# Antibody Fv design against a DUF6876 family protein

The target was a DUF6876 family protein from Burkholderiaceae, and its sequence may represent one domain of the protein. The binding site spanned a strand surface, neighbouring loops and helical segments near both ends of the chain.

Target sequence: MQDKDTILRDLPNFTGTTHWYRIYPKVLLTDGTKYLADAADAYWLMDAVASHIMGREKVDSFAVVKLDVVGSAAVLTLDDGNGNVFASQDIPFTTFPLDEILVYCEWDGQRWTILLPSEH

Starting Fv: VH: EVQLVESGGGLVQPGGSLRLSCAASGFTINNHRIHWVRQAPGKGLEWVASIKPSVSSTSYADSVKGRFTISADTSKNTAYLQMNSLRAEDTAVYYCARIKVILALSSSSGKPKDTSYWGQGTLVTVSS VL: DIQMTQSPSSLSASVGDRVTITCRASQSLLSAVAWYQQKPGKAPKLLIYSASYLQSGVPSRFSGSRSGTDFTLTISSLQPEDFATYYCQQQVYLSWTFGQGTKVEIK

Predicted structure:
Amino acid sequence: MQDKDTILRDLPNFTGTTHWYRIYPKVLLTDGTKYLADAADAYWLMDAVASHIMGREKVDSFAVVKLDVVGSAAVLTLDDGNGNVFASQDIPFTTFPLDEILVYCEWDGQRWTILLPSEH
Amino acid sequence: EVQLVESGGGLVQPGGSLRLSCAASGFTINNHRIHWVRQAPGKGLEWVASIKPSVSSTSYADSVKGRFTISADTSKNTAYLQMNSLRAEDTAVYYCARIKVILALSSSSGKPKDTSYWGQGTLVTVSS
Amino acid sequence: DIQMTQSPSSLSASVGDRVTITCRASQSLLSAVAWYQQKPGKAPKLLIYSASYLQSGVPSRFSGSRSGTDFTLTISSLQPEDFATYYCQQQVYLSWTFGQGTKVEIK
């Protein structure tokens, strides 16, 4: 796990993606979210997001994902891009190094991609 | 250098149609979200619509849904706003914009480049 | 929809005064808020991005801050060229929302 300051320094450098990394048959990461997952030991976050987003393509093609960390607990929320939350998950314990993170999900007609806002 | 140039504004009667263009240079629009924002005379800024061509994703403000259509021609590197059934309240300067959302998650200094670009605007007047 | 409640709607201040403009978001935005300056007849000019980062070429008397869902633009010593209208903007959601604006008038 990289420290908080290293991750926060590096995240803005991801302004697009050249590679896509499959974590499930219909869910991909970008260069930026692959970095986040590796650097923050946060594949659990990508798995949690994937679990809430698979099947959602039937109603929406976009989602906003927020993780808010207070102490060692966290709340994960997903909303439809218009502020309507459709999933919420309490996480009783995490070592996630950031106090908060925002990622997007986009459906391209075949697969979901989990991406950083700076890659959007 | 990145530039966005709007064109196609003018005077049109209520119920009429107009198509605005947003010509981009210095980047390829395919993988970026292009937005239209308008400002009625003496009023604030209002978001209108956006498109991300690579994933065919469009979004519209409730005030224009069903009347306006945003599109892009990636071969011309240009986004368009087709405005139908125009009303007097659609009178505004229309801007196109590209914004890169950067999160400030640290007190450490680091200034990412290329955060936002706006065109100069094009005036649409809807009047009898 | 995300609301950005900006206050005040207008203010008058003297050259050299400290001016504070606030925006309150109806939902968490993390730091994805920008501040713009707009002078009559001109396109908006970006002042602050990511809540607190100063855009290149903007005078250091401008600053931004965040406390939860409250966002603040501060002009530490108002100058005559700062006569303008200021807007906050949320950038999290596809349907961007702007505050209604704050007109700053120099006494």

All structures and outcomes were computational predictions, and none was measured. The prefixes H: and L: mark the binder's heavy and light chains, numbered sequentially rather than by an antibody scheme. Residues without a prefix belong to the target. Each variant was compared with the baseline, the best design up to that point.

## 1. H:R33Q, H:K52D and L:L94K

In CDR-H1, H:R33 hydrogen-bonded to and lay against the C-terminal H120. H:K52 in CDR-H2 also touched H120 and formed a salt bridge with E106, while L:L94 in CDR-L3 rested on F62.

The variant underperformed the baseline by a wide margin in silico, and no reliable pose emerged. Reversing the charge beside E106 and placing lysine against an aromatic ring were both plausible causes, but the three mutations could not be separated.

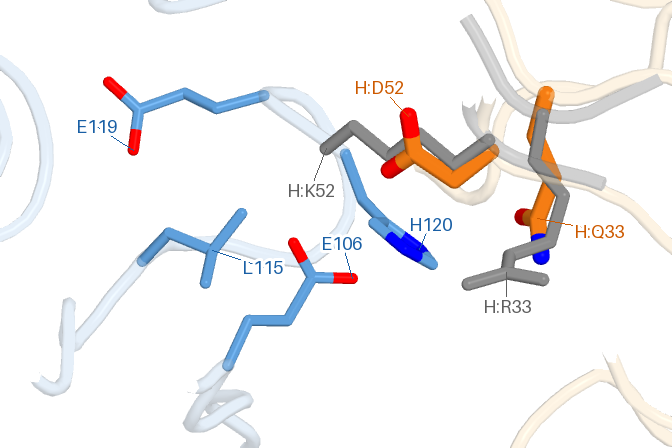
H:K52D and H:R33Q are shown with E106, L115, E119 and H120, with old side chains in gray, new ones in orange and target residues in blue. Dashes in these pictures mark polar contacts in a single prediction; the text follows the consensus of the predictions, so the two can differ.

## 2. H:V55H and L:Y93K

H:V55 in CDR-H2 contacted D108. L:Y93 in CDR-L3 lay against V64, D79, G81 and G83 and hydrogen-bonded to K66 and D79.

In silico, this pair severely underperformed, and the complex could not be modelled with confidence. Lysine lacks tyrosine's flat ring and would bring positive charge near K66, which may have disrupted this patch. The histidine could also have contributed.

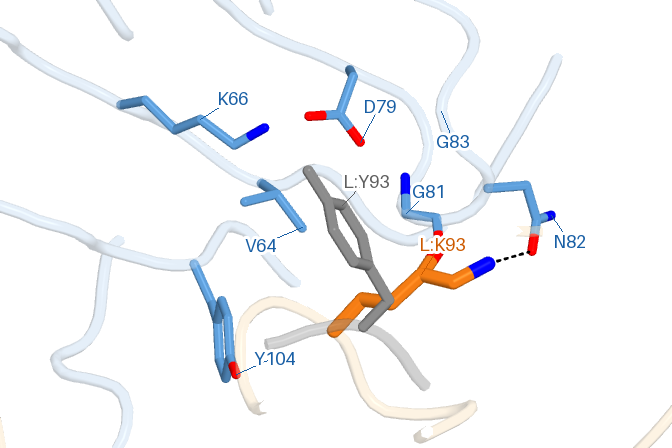
L:Y93K is shown with target residues including V64, K66, D79, G81 and G83.

## 3. H:S106A

H:S106 in CDR-H3 sat against L8 on the target's N-terminal helix.

The single mutation underperformed the baseline in silico. Alanine kept no persistent target contact, despite being more hydrophobic. The serine hydroxyl therefore probably helped to seat the loop against this helix.

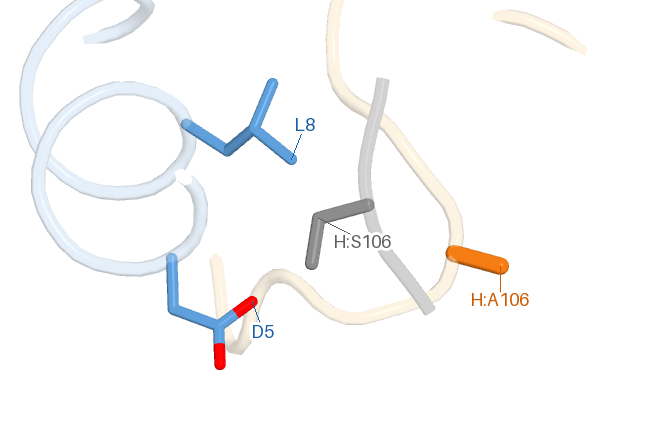
H:S106A is shown with D5 and L8.

## 4. H:S108M and L:L30V

H:S108 in CDR-H3 had no stable contact with the target. L:L30 in CDR-L1 was nestled against K66, E100, I101 and L102.

Together, the mutations underperformed in silico. The methionine only grazed R9, and the valine retained E100 alone. The shorter side chain probably could not span the strand surface as leucine had, although its effect was not isolated.

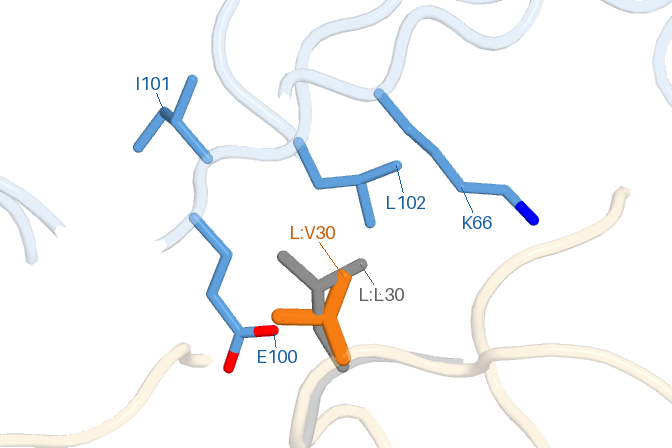
L:L30V is shown with K66, E100, I101 and L102.

## 5. L:L94P

This mutation replaced the CDR-L3 leucine that rested on F62.

The variant greatly outperformed the baseline in silico and replaced it. Proline contacted Y104 and H120 as well as F62, and the pose shifted. H:R33 gained a hydrogen bond to the H120 backbone, and H:K52 gained bonds to the backbones of T15 and S118. In exchange, H:K52 lost its packing and salt bridge with E106, and H:V101 left P117. Proline's compact ring suits aromatic faces and restricts the backbone, so it may have both fitted this cluster and steadied the loop.

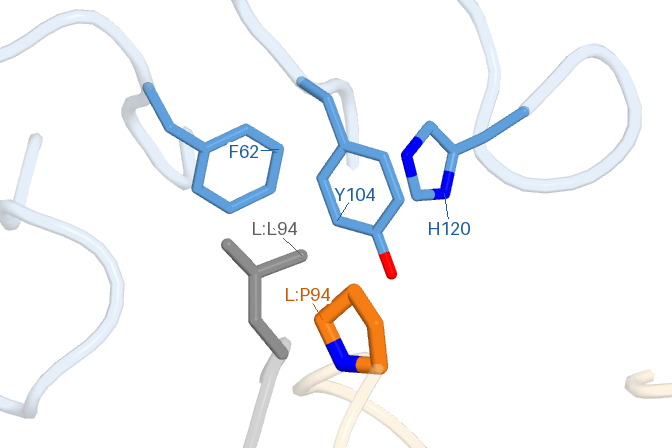
L:L94P is shown with F62, Y104 and H120.

## 6. H:L103P, H:S107G and L:S31K

In CDR-H3, H:L103 touched L102, and H:S107 hydrogen-bonded to D5 through its backbone and side chain. L:S31 in CDR-L1 bonded to E100 in the same two ways.

The combination underperformed the new baseline in silico. The proline contacted P12 instead of L102, the glycine made no lasting contact, and H:S106 lost a hydrogen bond to D5. The lysine kept the backbone bond to E100, lay against that residue and formed a salt bridge with D99. That gain apparently did not offset the changes in CDR-H3 and the loss of the L:S31 hydroxyl.

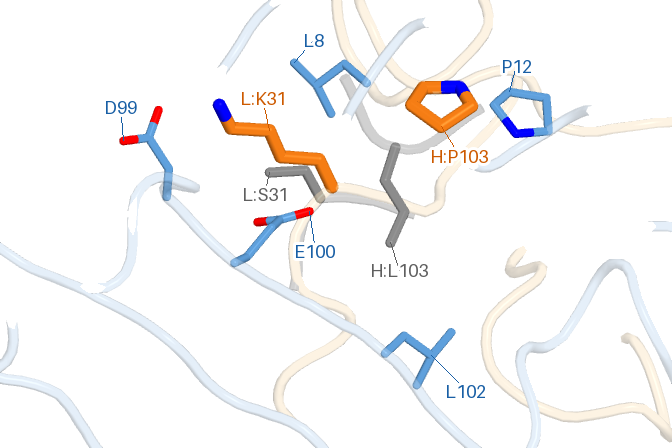
L:S31K and H:L103P are shown with L8, P12, D99, E100 and L102.

## 7. H:S54K and H:A104G

Both original residues were peripheral: H:S54 in CDR-H2 brushed T15, and H:A104 in CDR-H3 brushed L8.

This variant outperformed the baseline in silico, and both mutations were carried forward. Lysine lightly touched T15 and G16, while glycine remained marginally in contact with L8. These small differences did not explain the gain, and neither mutation could be credited alone.

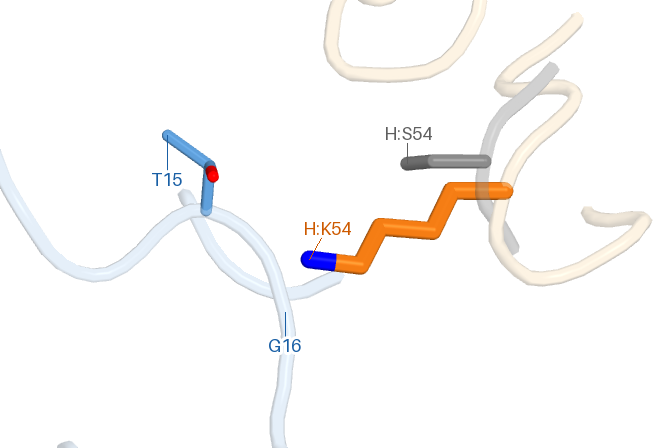
H:S54K is shown with T15 and G16.

## 8. H:P53Q, L:Q27T and L:S28W

H:P53 in CDR-H2 made no consistent target contact. In CDR-L1, L:Q27 lay against G83, and L:S28 formed a backbone hydrogen bond to K66.

In silico, the triple mutant outperformed its parent and became the baseline. Tryptophan preserved the K66 bond and added packing and a hydrogen bond with D68. The threonine only skimmed K66 and G83, and the glutamine stayed off the target. Elsewhere, framework residue L:I2 gained contact with N82, while H:K52 stopped packing against H120. The indole, which offers both a broad surface and a hydrogen-bond donor, was a plausible but unconfirmed source of the gain.

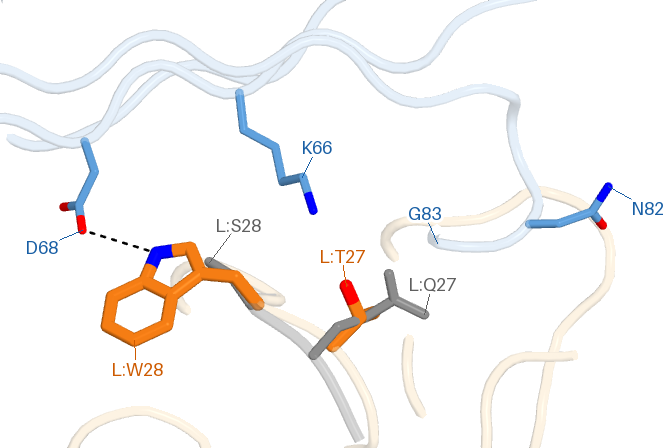
L:S28W and L:Q27T are shown with K66, D68, N82 and G83.

## 9. L:T27Y and L:L30N

L:T27 lightly touched K66 and G83, while L:L30 now covered K66, D68, E100 and L102.

The pair underperformed heavily in silico. Tyrosine lay against G83 and V85, but asparagine barely reached K66, E100 and L102. H:L103 gained contact with E100, whereas H:S107 and H:S108 lost backbone bonds to D5 and L:I2 left N82. As with valine, a replacement for L:L30 covered less of the strands, suggesting that leucine's nonpolar reach mattered. The tyrosine may have shared responsibility.

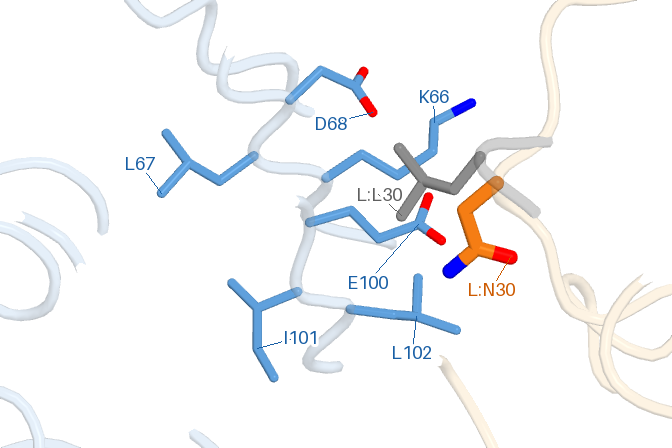
L:L30N is shown with target residues including K66, D68, E100 and L102.

## 10. H:R33N, H:S107M and L:T27I

H:R33 lay against H120 and bonded to its backbone, H:S107 hydrogen-bonded to D5, and L:T27 skimmed K66 and G83.

These mutations underperformed the baseline by a large margin in silico. Asparagine bonded to the S118 backbone instead, methionine merely grazed K4, and isoleucine rested on G83. H:K52 left T15 to pack against and bond with H120, and H:S106 lost its bonds to D5. Disturbing contacts at both ends of the target chain probably outweighed the new ones.

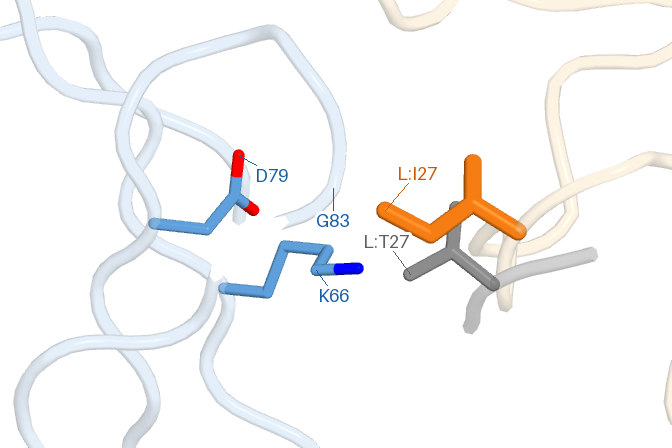
L:T27I is shown with K66, D79 and G83.

## 11. L:P94Y

L:P94 sat against F62, Y104 and H120.

Tyrosine at this position strongly underperformed proline in silico. It kept F62 and H120 but lost Y104. H:R33 gained a hydrogen bond to H120, H:K52 moved its packing from T15 to H120, and L:I2 lost N82. Neither leucine nor tyrosine engaged the whole aromatic cluster, which suggested that proline's shape and rigidity mattered more than side-chain size.

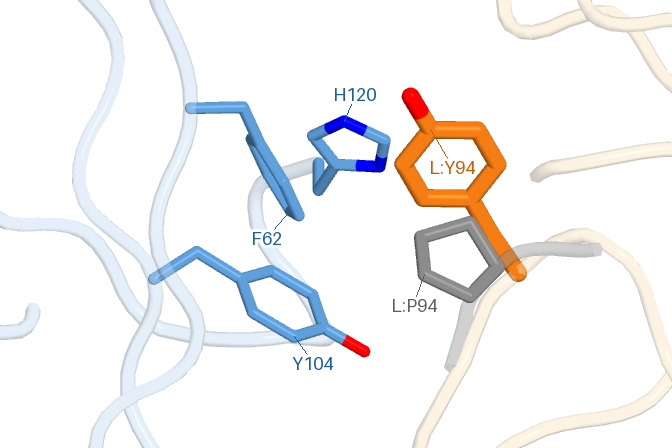
L:P94Y is shown with F62, Y104 and H120.

## 12. H:K100R, H:S107H and H:S109D

All three positions lay in CDR-H3. H:K100 brushed P12, H:S107 hydrogen-bonded to D5, and H:S109 brushed R9.

The variant roughly matched the baseline in silico and was not adopted. Arginine remained in slight contact with P12, and histidine and aspartate only grazed R9. The bonds from H:S107 to D5 disappeared without an evident penalty, so they were either dispensable or offset by the other mutations.

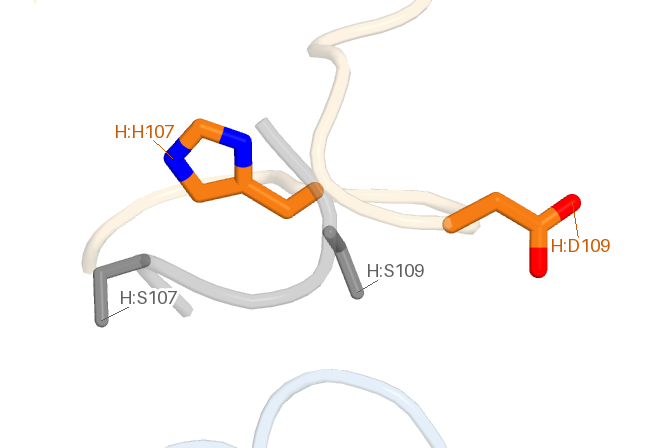
H:S107H and H:S109D are shown with the old binder laid onto the new pose and no target residue close enough to be drawn.

## 13. H:V55D and L:L30V

H:V55 lightly touched T15, G16, E119 and H120, and L:L30 covered K66, D68, E100 and L102.

In silico, the variant underperformed drastically and gave no dependable pose. Aspartate may have been repelled by E119 while valine reduced packing on the strands. The earlier variant with L:L30V had kept a pose, which cast suspicion on the aspartate, although the baseline had since changed.

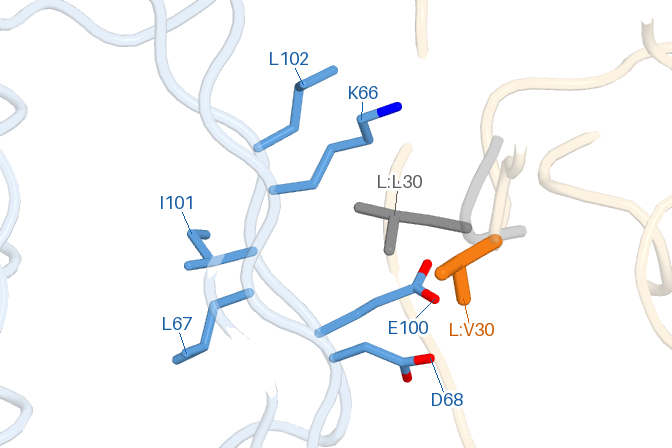
L:L30V is shown with target residues including K66, D68, E100 and L102, with the variant laid onto the earlier design's pose.

## 14. H:N31Y and L:S31V

H:N31 in CDR-H1 barely reached T15. L:S31 bonded to E100 through both its backbone and its side chain.

The double mutant underperformed very markedly in silico. Tyrosine still only brushed T15. Valine kept the backbone bond and lay against E100 but could not replace the hydroxyl's hydrogen bond. L:W28 lost its bond to D68 and L:L30 its packing there, while H:L103 gained contact with L102. A branched, nonpolar residue beside E100 may have displaced CDR-L1, though the tyrosine's role was unresolved.

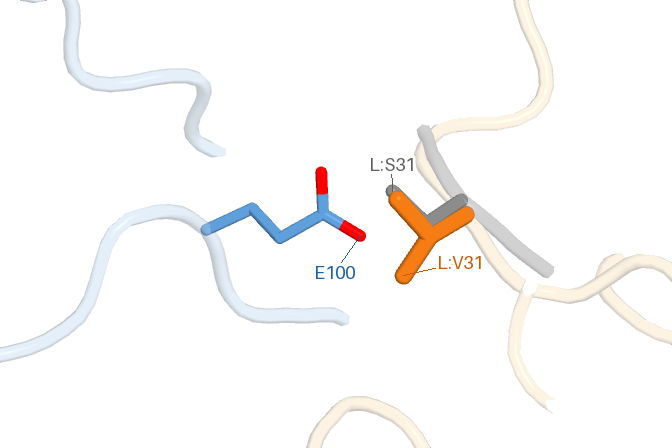
L:S31V is shown with E100.

## Final design

The best design was variant 8, which carried H:P53Q, H:S54K, H:A104G, L:Q27T, L:S28W and L:L94P. It far outperformed the starting Fv in silico, and its interface was predicted with confidence. In this model, H:K54 also hydrogen-bonded to T15.

Final Fv: VH: EVQLVESGGGLVQPGGSLRLSCAASGFTINNHRIHWVRQAPGKGLEWVASIKQKVSSTSYADSVKGRFTISADTSKNTAYLQMNSLRAEDTAVYYCARIKVILGLSSSSGKPKDTSYWGQGTLVTVSS VL: DIQMTQSPSSLSASVGDRVTITCRASTWLLSAVAWYQQKPGKAPKLLIYSASYLQSGVPSRFSGSRSGTDFTLTISSLQPEDFATYYCQQQVYPSWTFGQGTKVEIK

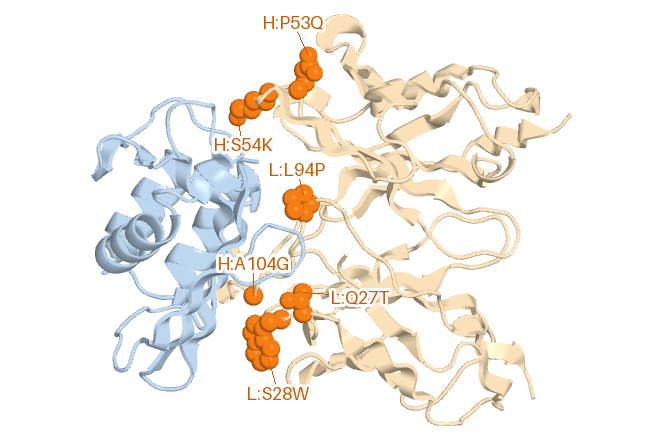
The final complex is shown with the target in pale blue, the binder in pale orange and side chains that differ from the start as orange spheres.

## What the target wanted from a binder

The predictions favored light-chain packing across the strands. The clearest preference was for compact, rigid L:P94 against F62, Y104 and H120. Beside it, L:V92 packed on L102 and bonded to Y104 through its backbone, while L:Y93 supplied a ring over V64 and hydrogen bonds to K66 and D79. CDR-L1 appeared best served by an indole at L:W28 for D68, a long aliphatic side chain at L:L30 and a small hydroxyl at L:S31 for E100, which also paired with framework L:R66.

On the heavy chain, the models favored long, basic side chains at H:R33 and H:K52, reaching H120 and the backbones of T15 and S118. H:S106 suited the helix at D5 and L8, whereas H:S107 seemed more tolerant.

The predictions argued against leucine or tyrosine in place of L:P94, and against alanine in place of H:S106. With less certainty, because the mutations came in groups, they also disfavored shortening L:L30 or H:R33, replacing L:Y93 or L:S31, and introducing aspartate at H:K52 or H:V55.